Designing a nanobody against a winged helix-turn-helix protein

A charged, polar surface is hard to bind, because every group that loses its water needs a well-placed partner in return. The target here, a winged helix-turn-helix domain-containing protein from Pasteurellaceae, poses this problem with its mix of acidic, basic and nonpolar side chains.

Target sequence: MENINPNEKQSQSQNAQILAFMQNGGRITSLEALEKFACLRLSARIKDLRDRGYAVCDEFITVPSGKRVKQYFIEVAE

Starting nanobody (VHH) sequence: EVQLVESGGGVVQPGGSLRLSCAASGFTDNDASMYWYRQAAGIERELIASITSDGTARYADSVKGRFTISRDNSENTMYLQMNSLRAEDTGLYYCVKQQYYSGDGESSRLVWGQGTLVTVSS

Computed backbone of the complex, before any changes:
């Protein structure tokens, strides 16, 4: 019945998992998205969420290796 | 500098209607997504509606079918038409817009208006 291709189905599952993580106070980088959710393209998932109206914020952080990476999050009330 | 000014709140009977407005100024990206949040006393803020630059709207289930979000990008203004209001819609309604900060520590964060009070009581 449903016409969703396998890549779109995986993206929708990843979108839901990443959204839930951030809504619960999580902050996520691309490496963490890969490790936690097998997500290779975090920025595409963030775009999907923003296109759906979720207020996803971001900032650059410095990780222990010294590299500057973008971390995404949803602001927690209070 | 960056500014969100809400208006249109007030006291209304159940089943009534109100239209909220939010004028934005000073933002880096005039087309950035905008949001309506509401907060009843003692409860965390609730995202009730969002609208993207191209006019795509999303709603919380609690307001879907009763509220309509819209925007006029040329006037940098967002609206919320609230119909069939209920007592549980009472609260402080916030206009929210994403602001982009540049530089070495660049980020995107939310800017919040001060809110406009909506009271639904019989």
């Amino acid at each position: 019945m449903e016409n969703i291709n396998p890549n779109e189905k995986q993206s929708q599952s990843q979108n839901a998992q990443i959204l839930a993580f951030m809504q619960n106070g999580g902050r996520i980088t691309s490496l963490e998205a890969l490790e936690k959710f097998a997500c290779l393209r975090l920025s595409a998932r963030i775009k999907d969420l923003r296109d759906r109206g979720y207020a996803v914020c971001d900032e650059f952080i410095t990780v222990p290796s010294g590299k500057r990476v973008k971390q995404y999050f949803i602001e927690v009330a209070e | 500098e960056v500014q969100l000014v809400e208006s249109g709140g007030g006291v209304v009977q159940p089943g009534g209607s109100l239209r909220l407005s939010c004028a934005a100024s000073g933002f880096t990206d005039n087309d950035a997504s905008m949001y309506w949040y509401r907060q009843a006393a003692g409860i965390e803020r609730e995202l009730i509606a969002s609208i993207t630059s191209d006019g795509t709207a999303r709603y919380a289930d609690s307001v879907k079918g009763r509220f309509t979000i819209s925007r006029d990008n040329s006037e940098n203004t967002m609206y919320l038409q609230m119909n069939s209001l209920r007592a549980e819609d009472t609260g402080l309604y916030y206009c929210v817009k994403q602001q982009y900060y540049s530089g070495d520590g660049e980020s995107s964060r939310l800017v919040w208006g001060q809110g406009t009070l909506v009271t639904v009581s019989s």

All structures and outcomes below come from computational prediction, with nothing measured. Numbering runs sequentially along each chain rather than by an antibody scheme. Residues belong to the binder unless marked as the target's.

Trial 1. Does S50T+E106L loosen the binder's hold on the target? Prediction: Yes, the modelled hold weakens. CDR2 gains a methyl group and CDR3 trades an acid for a hydrophobic residue. Neither this variant nor the starting design can be placed reliably, so contacts cannot explain the loss. The start remains the current lead.

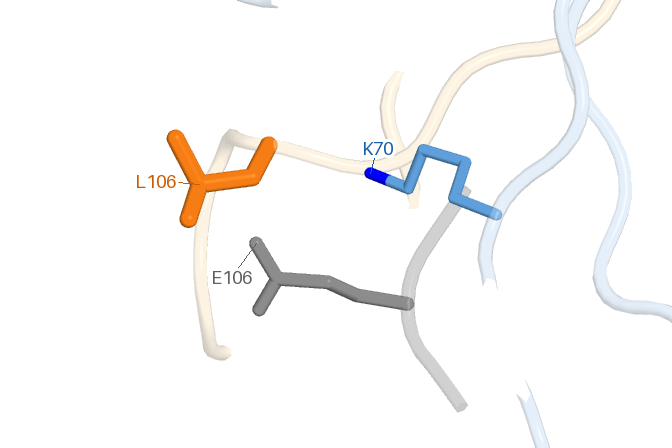
E106L near target K70, with the old side chain gray, the new one orange and target residues blue. Throughout, dashed lines are the polar contacts of just the one model drawn; some don't hold up in repeat predictions, and the text doesn't count them.

Trial 2. Is S50H+R109P+L110I a good or bad idea for binding? Prediction: A bad idea; expected binding drops. Position 50 gains a ring, while CDR3 loses a positive charge and some backbone freedom. No dependable pose shows which change matters.

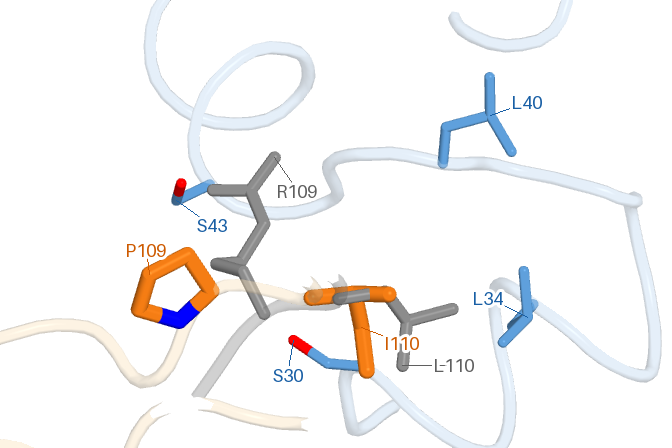
R109P+L110I with target S30, L34, L40 and S43.

Trial 3. Is T56A+S107N+S108Y better than the current lead, worse, or the same? Prediction: Worse. CDR2 loses a hydroxyl, and small CDR3 serines become an amide and a bulky aromatic. Their partners on the target are uncertain.

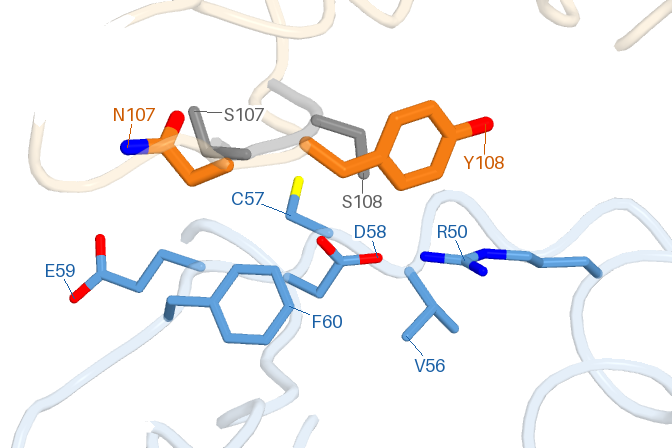
S107N+S108Y with target R50 and V56 through F60.

Trial 4. Does Y35K+E106L reduce the hold? Prediction: Yes, the computed hold is reduced. Adding lysine to CDR1 and removing glutamate from CDR3 makes the binder more positive, without settling where it sits.

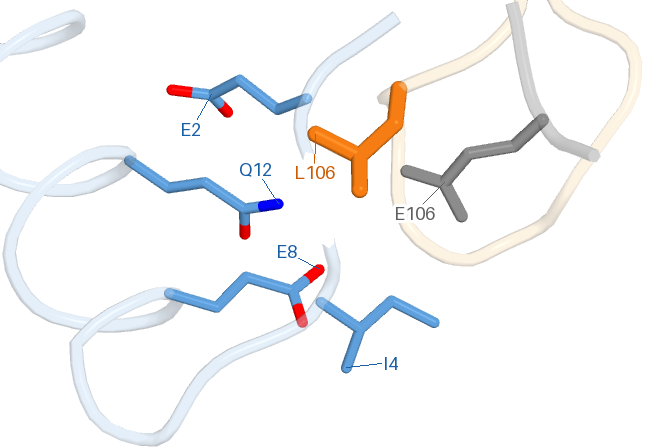
E106L with target E2, I4, E8 and Q12.

Trial 5. Y35E: good idea or bad? Prediction: Bad; modelled affinity falls. An acid replaces an aromatic ring in CDR1. The ring may be useful or the charge unwelcome, but the structure is too uncertain to say.

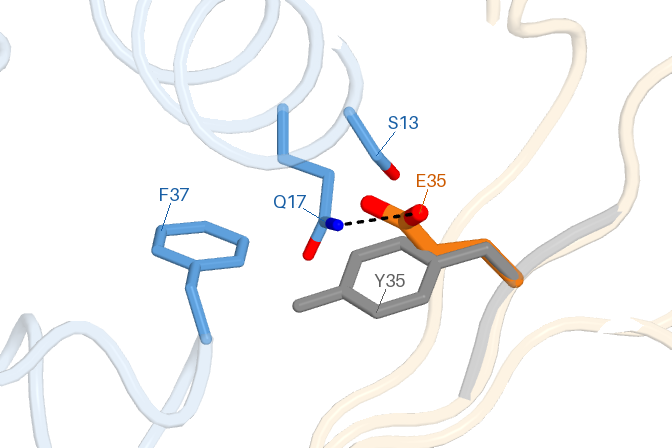
Y35E with target S13, Q17 and F37.

Trial 6. How does E106F+S108E compare with the current lead? Prediction: It is worse. The negative charge moves along CDR3 and a ring takes its former place, again with no trustworthy contacts to interpret.

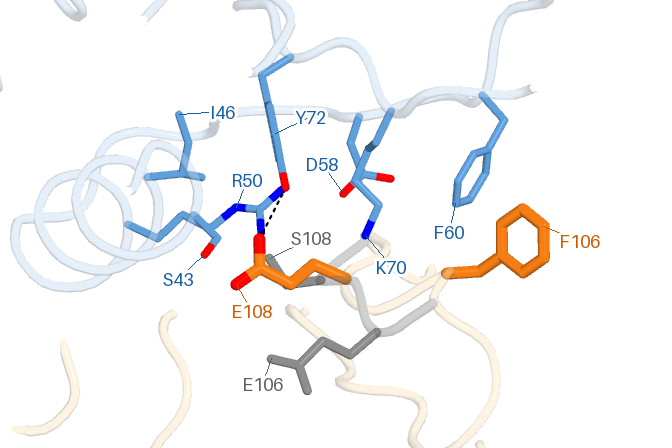
E106F+S108E with target residues including R50, D58, F60 and Y72.

Trial 7. Does Y35L+S107R+R109K weaken the grip? Prediction: Yes, a weaker grip is expected. CDR1 swaps its tyrosine for an aliphatic side chain and CDR3 becomes more basic. The binding geometry stays unresolved.

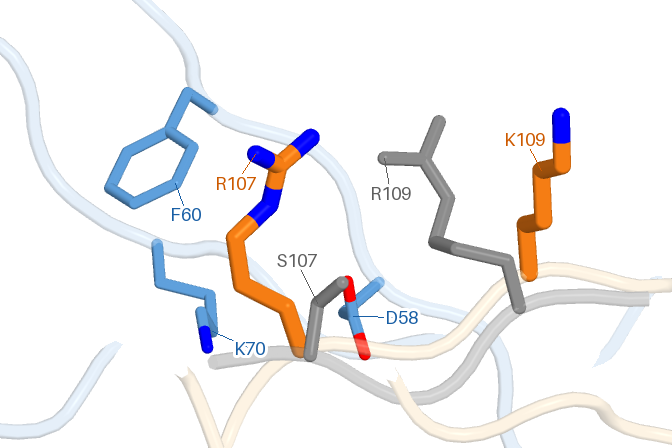
S107R+R109K with target D58, F60 and K70.

Trial 8. Is A57T+Q99R+G105P a good or bad move? Prediction: A bad one; computed binding declines. CDR2 gains a branched polar residue, and CDR3 gains charge and stiffness. No reliable pose explains the decline, and the start is still the current lead.

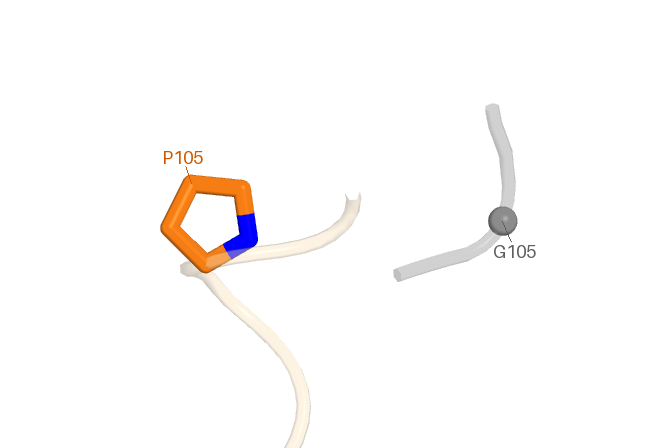
G105P, with no target residue near enough to draw.

Trial 9. Is R58H+S108T better, worse, or the same? Prediction: Far better, and it becomes the current lead. A credible pose appears, with H58 in CDR2 resting against target R52 and G53. In CDR3, T108 pairs backbone to backbone with target D58, a strand residue, and also hydrogen-bonds to its side chain. Threonine favors an extended backbone, which may help CDR3 line up with that strand, though this trial cannot apportion the credit.

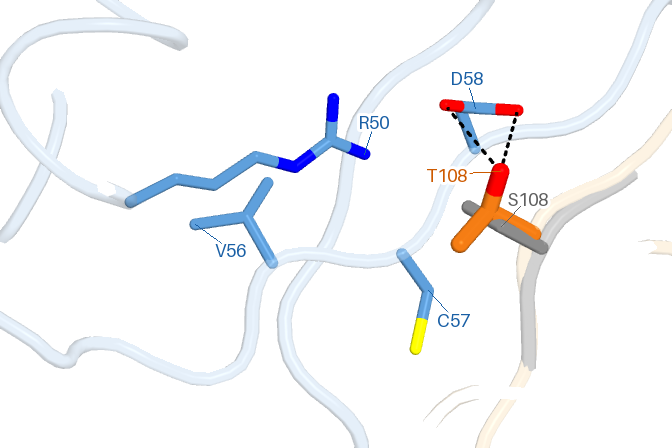
S108T with target R50, V56, C57 and D58.

Trial 10. Does S50Y+R109W loosen the hold? Prediction: Yes, the modelled hold is far weaker, and the pose becomes unreliable. In the current lead, S50 hydrogen-bonds to the backbone of target G53, while R109 forms salt bridges with target E59 and E75 and lies against target F73. Tyrosine may crowd the first spot, and tryptophan cannot supply the charge at the second.

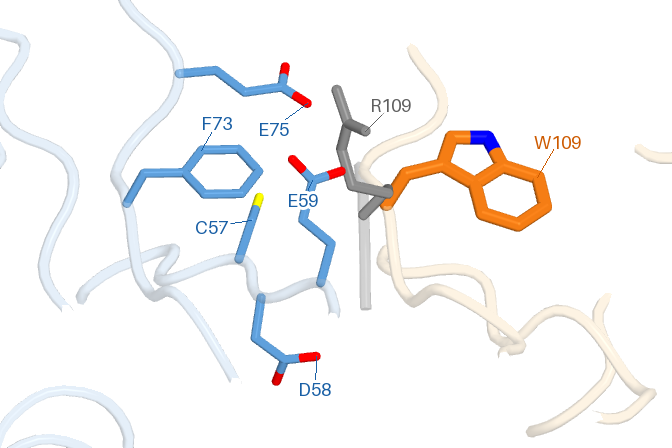
R109W with target C57, D58, E59, F73 and E75.

Trial 11. S33Q+Q99R+G105P: good idea or bad? Prediction: Good; expected affinity rises, and all three carry forward. S33 in CDR1 has no steady partner, whereas the longer Q33 hydrogen-bonds to the backbone of target R50. G105 only grazes target R68, but P105 rests on target F60, and neighboring D104 gains a salt bridge with target R68. Position 99 makes no lasting contact either way. Added reach and a stiffer loop may both help, but neither is isolated. Q99R+G105P also appears in the losing trial 8, so context seems to matter.

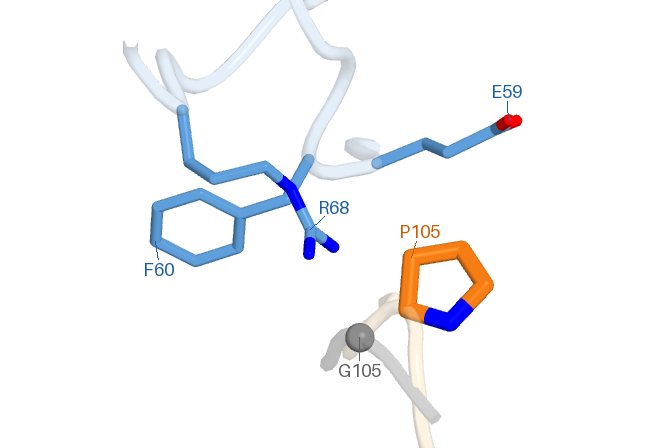
G105P with target E59, F60 and R68.

Trial 12. Is Q33F+Y35T+S107D better than the current lead, worse, or equal? Prediction: Far worse, with no dependable pose. Phenylalanine cannot reproduce Q33's hydrogen bond, and threonine lacks the ring that Y35 lays on target A55. Aspartate puts a negative charge where S107 meets the acidic target E59. Any of these could contribute.

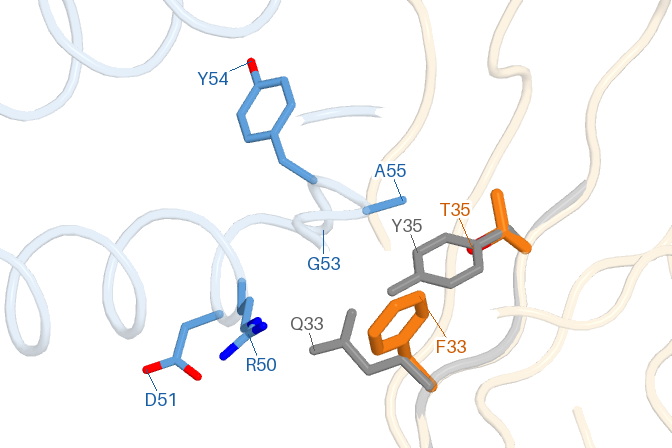
Q33F+Y35T with target R50, D51, G53, Y54 and A55.

Trial 13. Does S50Y alone reduce the hold? Prediction: Yes, the computed hold falls sharply. S50 fits against target G53, and with tyrosine the binder has no clear placement. This close approach probably leaves no room for a ring. S50Y could therefore account for trial 10, leaving the cost of R109W unknown.

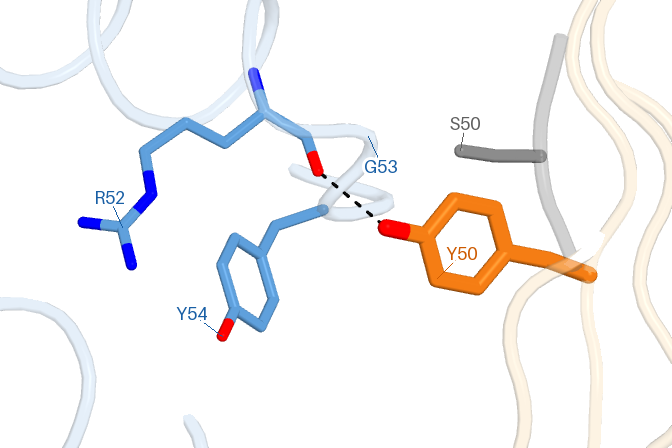
S50Y with target R52, G53 and Y54.

Trial 14. Is Q98N a good or bad idea? Prediction: Bad; modelled binding drops steeply and the pose is no longer reliable. Q98 in CDR3 only brushes target R50 and V56, so its contacts hardly explain the loss. Shortening the side chain by one carbon may disturb how it supports the loop.

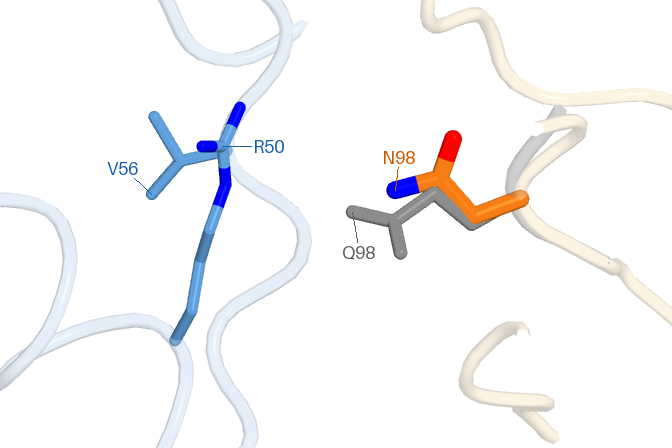
Q98N with target R50 and V56.

Trial 15. Is D104P better, worse, or the same? Prediction: Better, and it becomes the current lead. The salt bridge from D104 to target R68 disappears, and proline finds no steady partner, so contacts do not explain the gain. Perhaps adjacent prolines preshape CDR3, outweighing a charge pair that must compete with water.

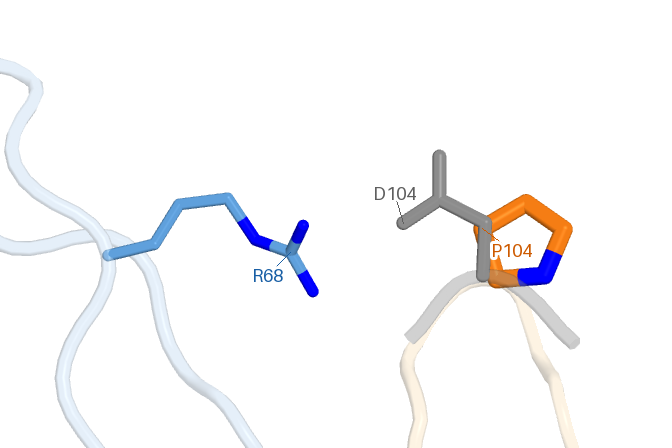
D104P with target R68.

Trial 16. Does T52S+E106G+T108G weaken the grip? Prediction: Yes, the expected grip is much weaker, and the placement is uncertain. T52 in CDR2 has no stable contact, but E106 and T108 pair with the backbones of target F60 and D58. Glycine can still make backbone bonds, yet it probably leaves this stretch too flexible. It also has no side chain to lean on target F60 or bond to target D58.

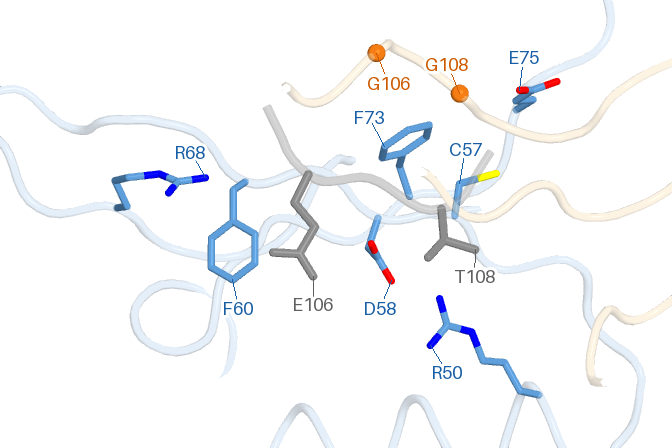
E106G+T108G with target residues including C57, D58, F60 and R68.

Trial 17. H58R: good idea or bad? Prediction: Bad; computed affinity drops. Arginine still lies against target R52 and G53, but lacks the hydrogen bond that H58 makes to the backbone of target D51 in the current lead. Histidine's compact ring appears better placed for that bond, and arginine's charge may be unwelcome beside target R52.

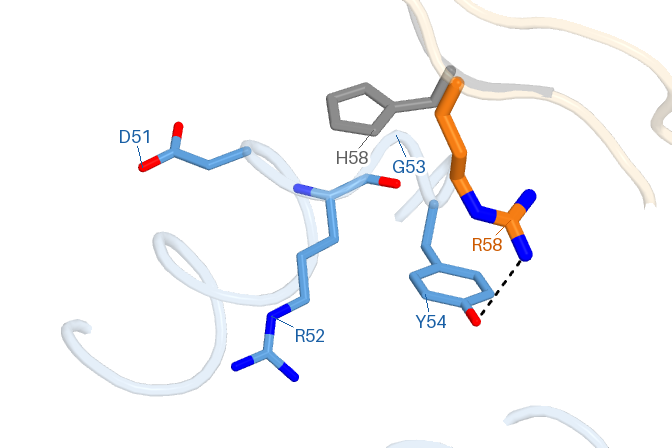
H58R with target D51, R52, G53 and Y54.

Trial 18. How does H58W+T108R compare with the current lead? Prediction: It is far worse, and no convincing pose remains. Tryptophan may be too large for histidine's place beside target D51 through G53. Arginine could in principle attract target D58, but probably cannot copy threonine's short-range hydrogen bonding. Either replacement could be responsible.

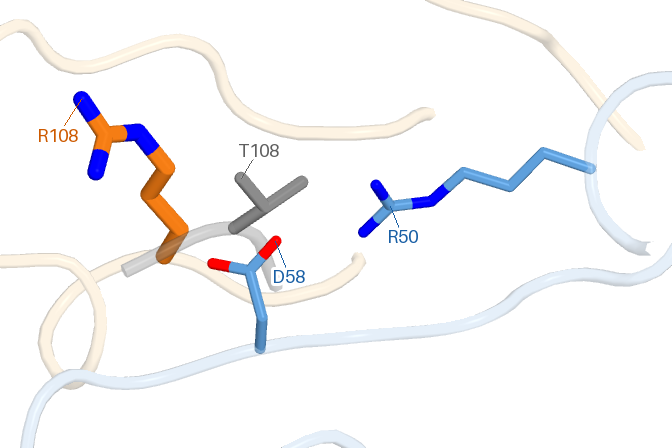
T108R with target R50 and D58.

Trial 19. Does T108S+L110P loosen the hold? Prediction: Yes, the modelled hold is greatly reduced, leaving the pose in doubt. Serine keeps a hydroxyl for target D58 but loses threonine's strand-favoring branch. Proline restricts the backbone and removes the leucine that covers target A55, C57 and E75. These effects cannot be separated here.

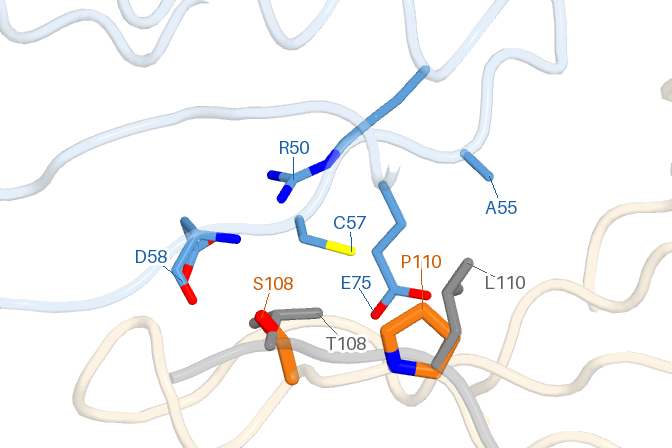
T108S+L110P with target R50, A55, C57, D58 and E75.

The best design overall comes from trial 15 and carries S33Q+R58H+Q99R+D104P+G105P+S108T. It is predicted to bind far better than the start, with moderate confidence in its interface.

Final sequence: EVQLVESGGGVVQPGGSLRLSCAASGFTDNDAQMYWYRQAAGIERELIASITSDGTAHYADSVKGRFTISRDNSENTMYLQMNSLRAEDTGLYYCVKQRYYSGPPESTRLVWGQGTLVTVSS

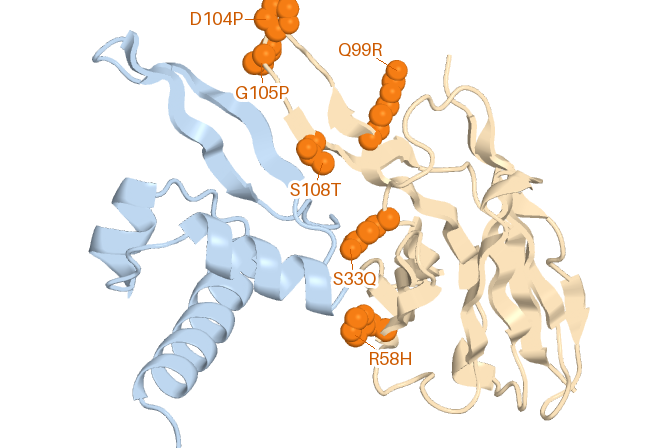
The whole final complex, with the target pale blue, the binder pale orange and side chains that differ from the start as orange spheres.

The predictions favor a CDR3 that runs along the target's D58 to F60 strand. E106 and T108 supply backbone pairing, with threonine's hydroxyl engaging target D58, and a small, neutral S107 sits against target E59. Positive R109 pairs with that glutamate and rests on target F73, despite the like charge of target R27 nearby. Hydrophobic L110 covers target A55 and C57, and framework W112 hydrogen-bonds to target E75. Prolines at 104 and 105 may steady the loop, with P105 now lying against target E59.

Elsewhere, the predictions favor polar side chains that reach the target's backbone, Q33 at target R50 and H58 at target D51, along with aromatic Y35 over target A55 and small S50 against target G53. Single replacements argue against a bulky ring at 50, acid at 35, arginine at 58 and a shorter amide at 98. Combined replacements suggest, less firmly, avoiding glycine in the pairing stretch, acid at 107, large residues at 108 and proline at 110.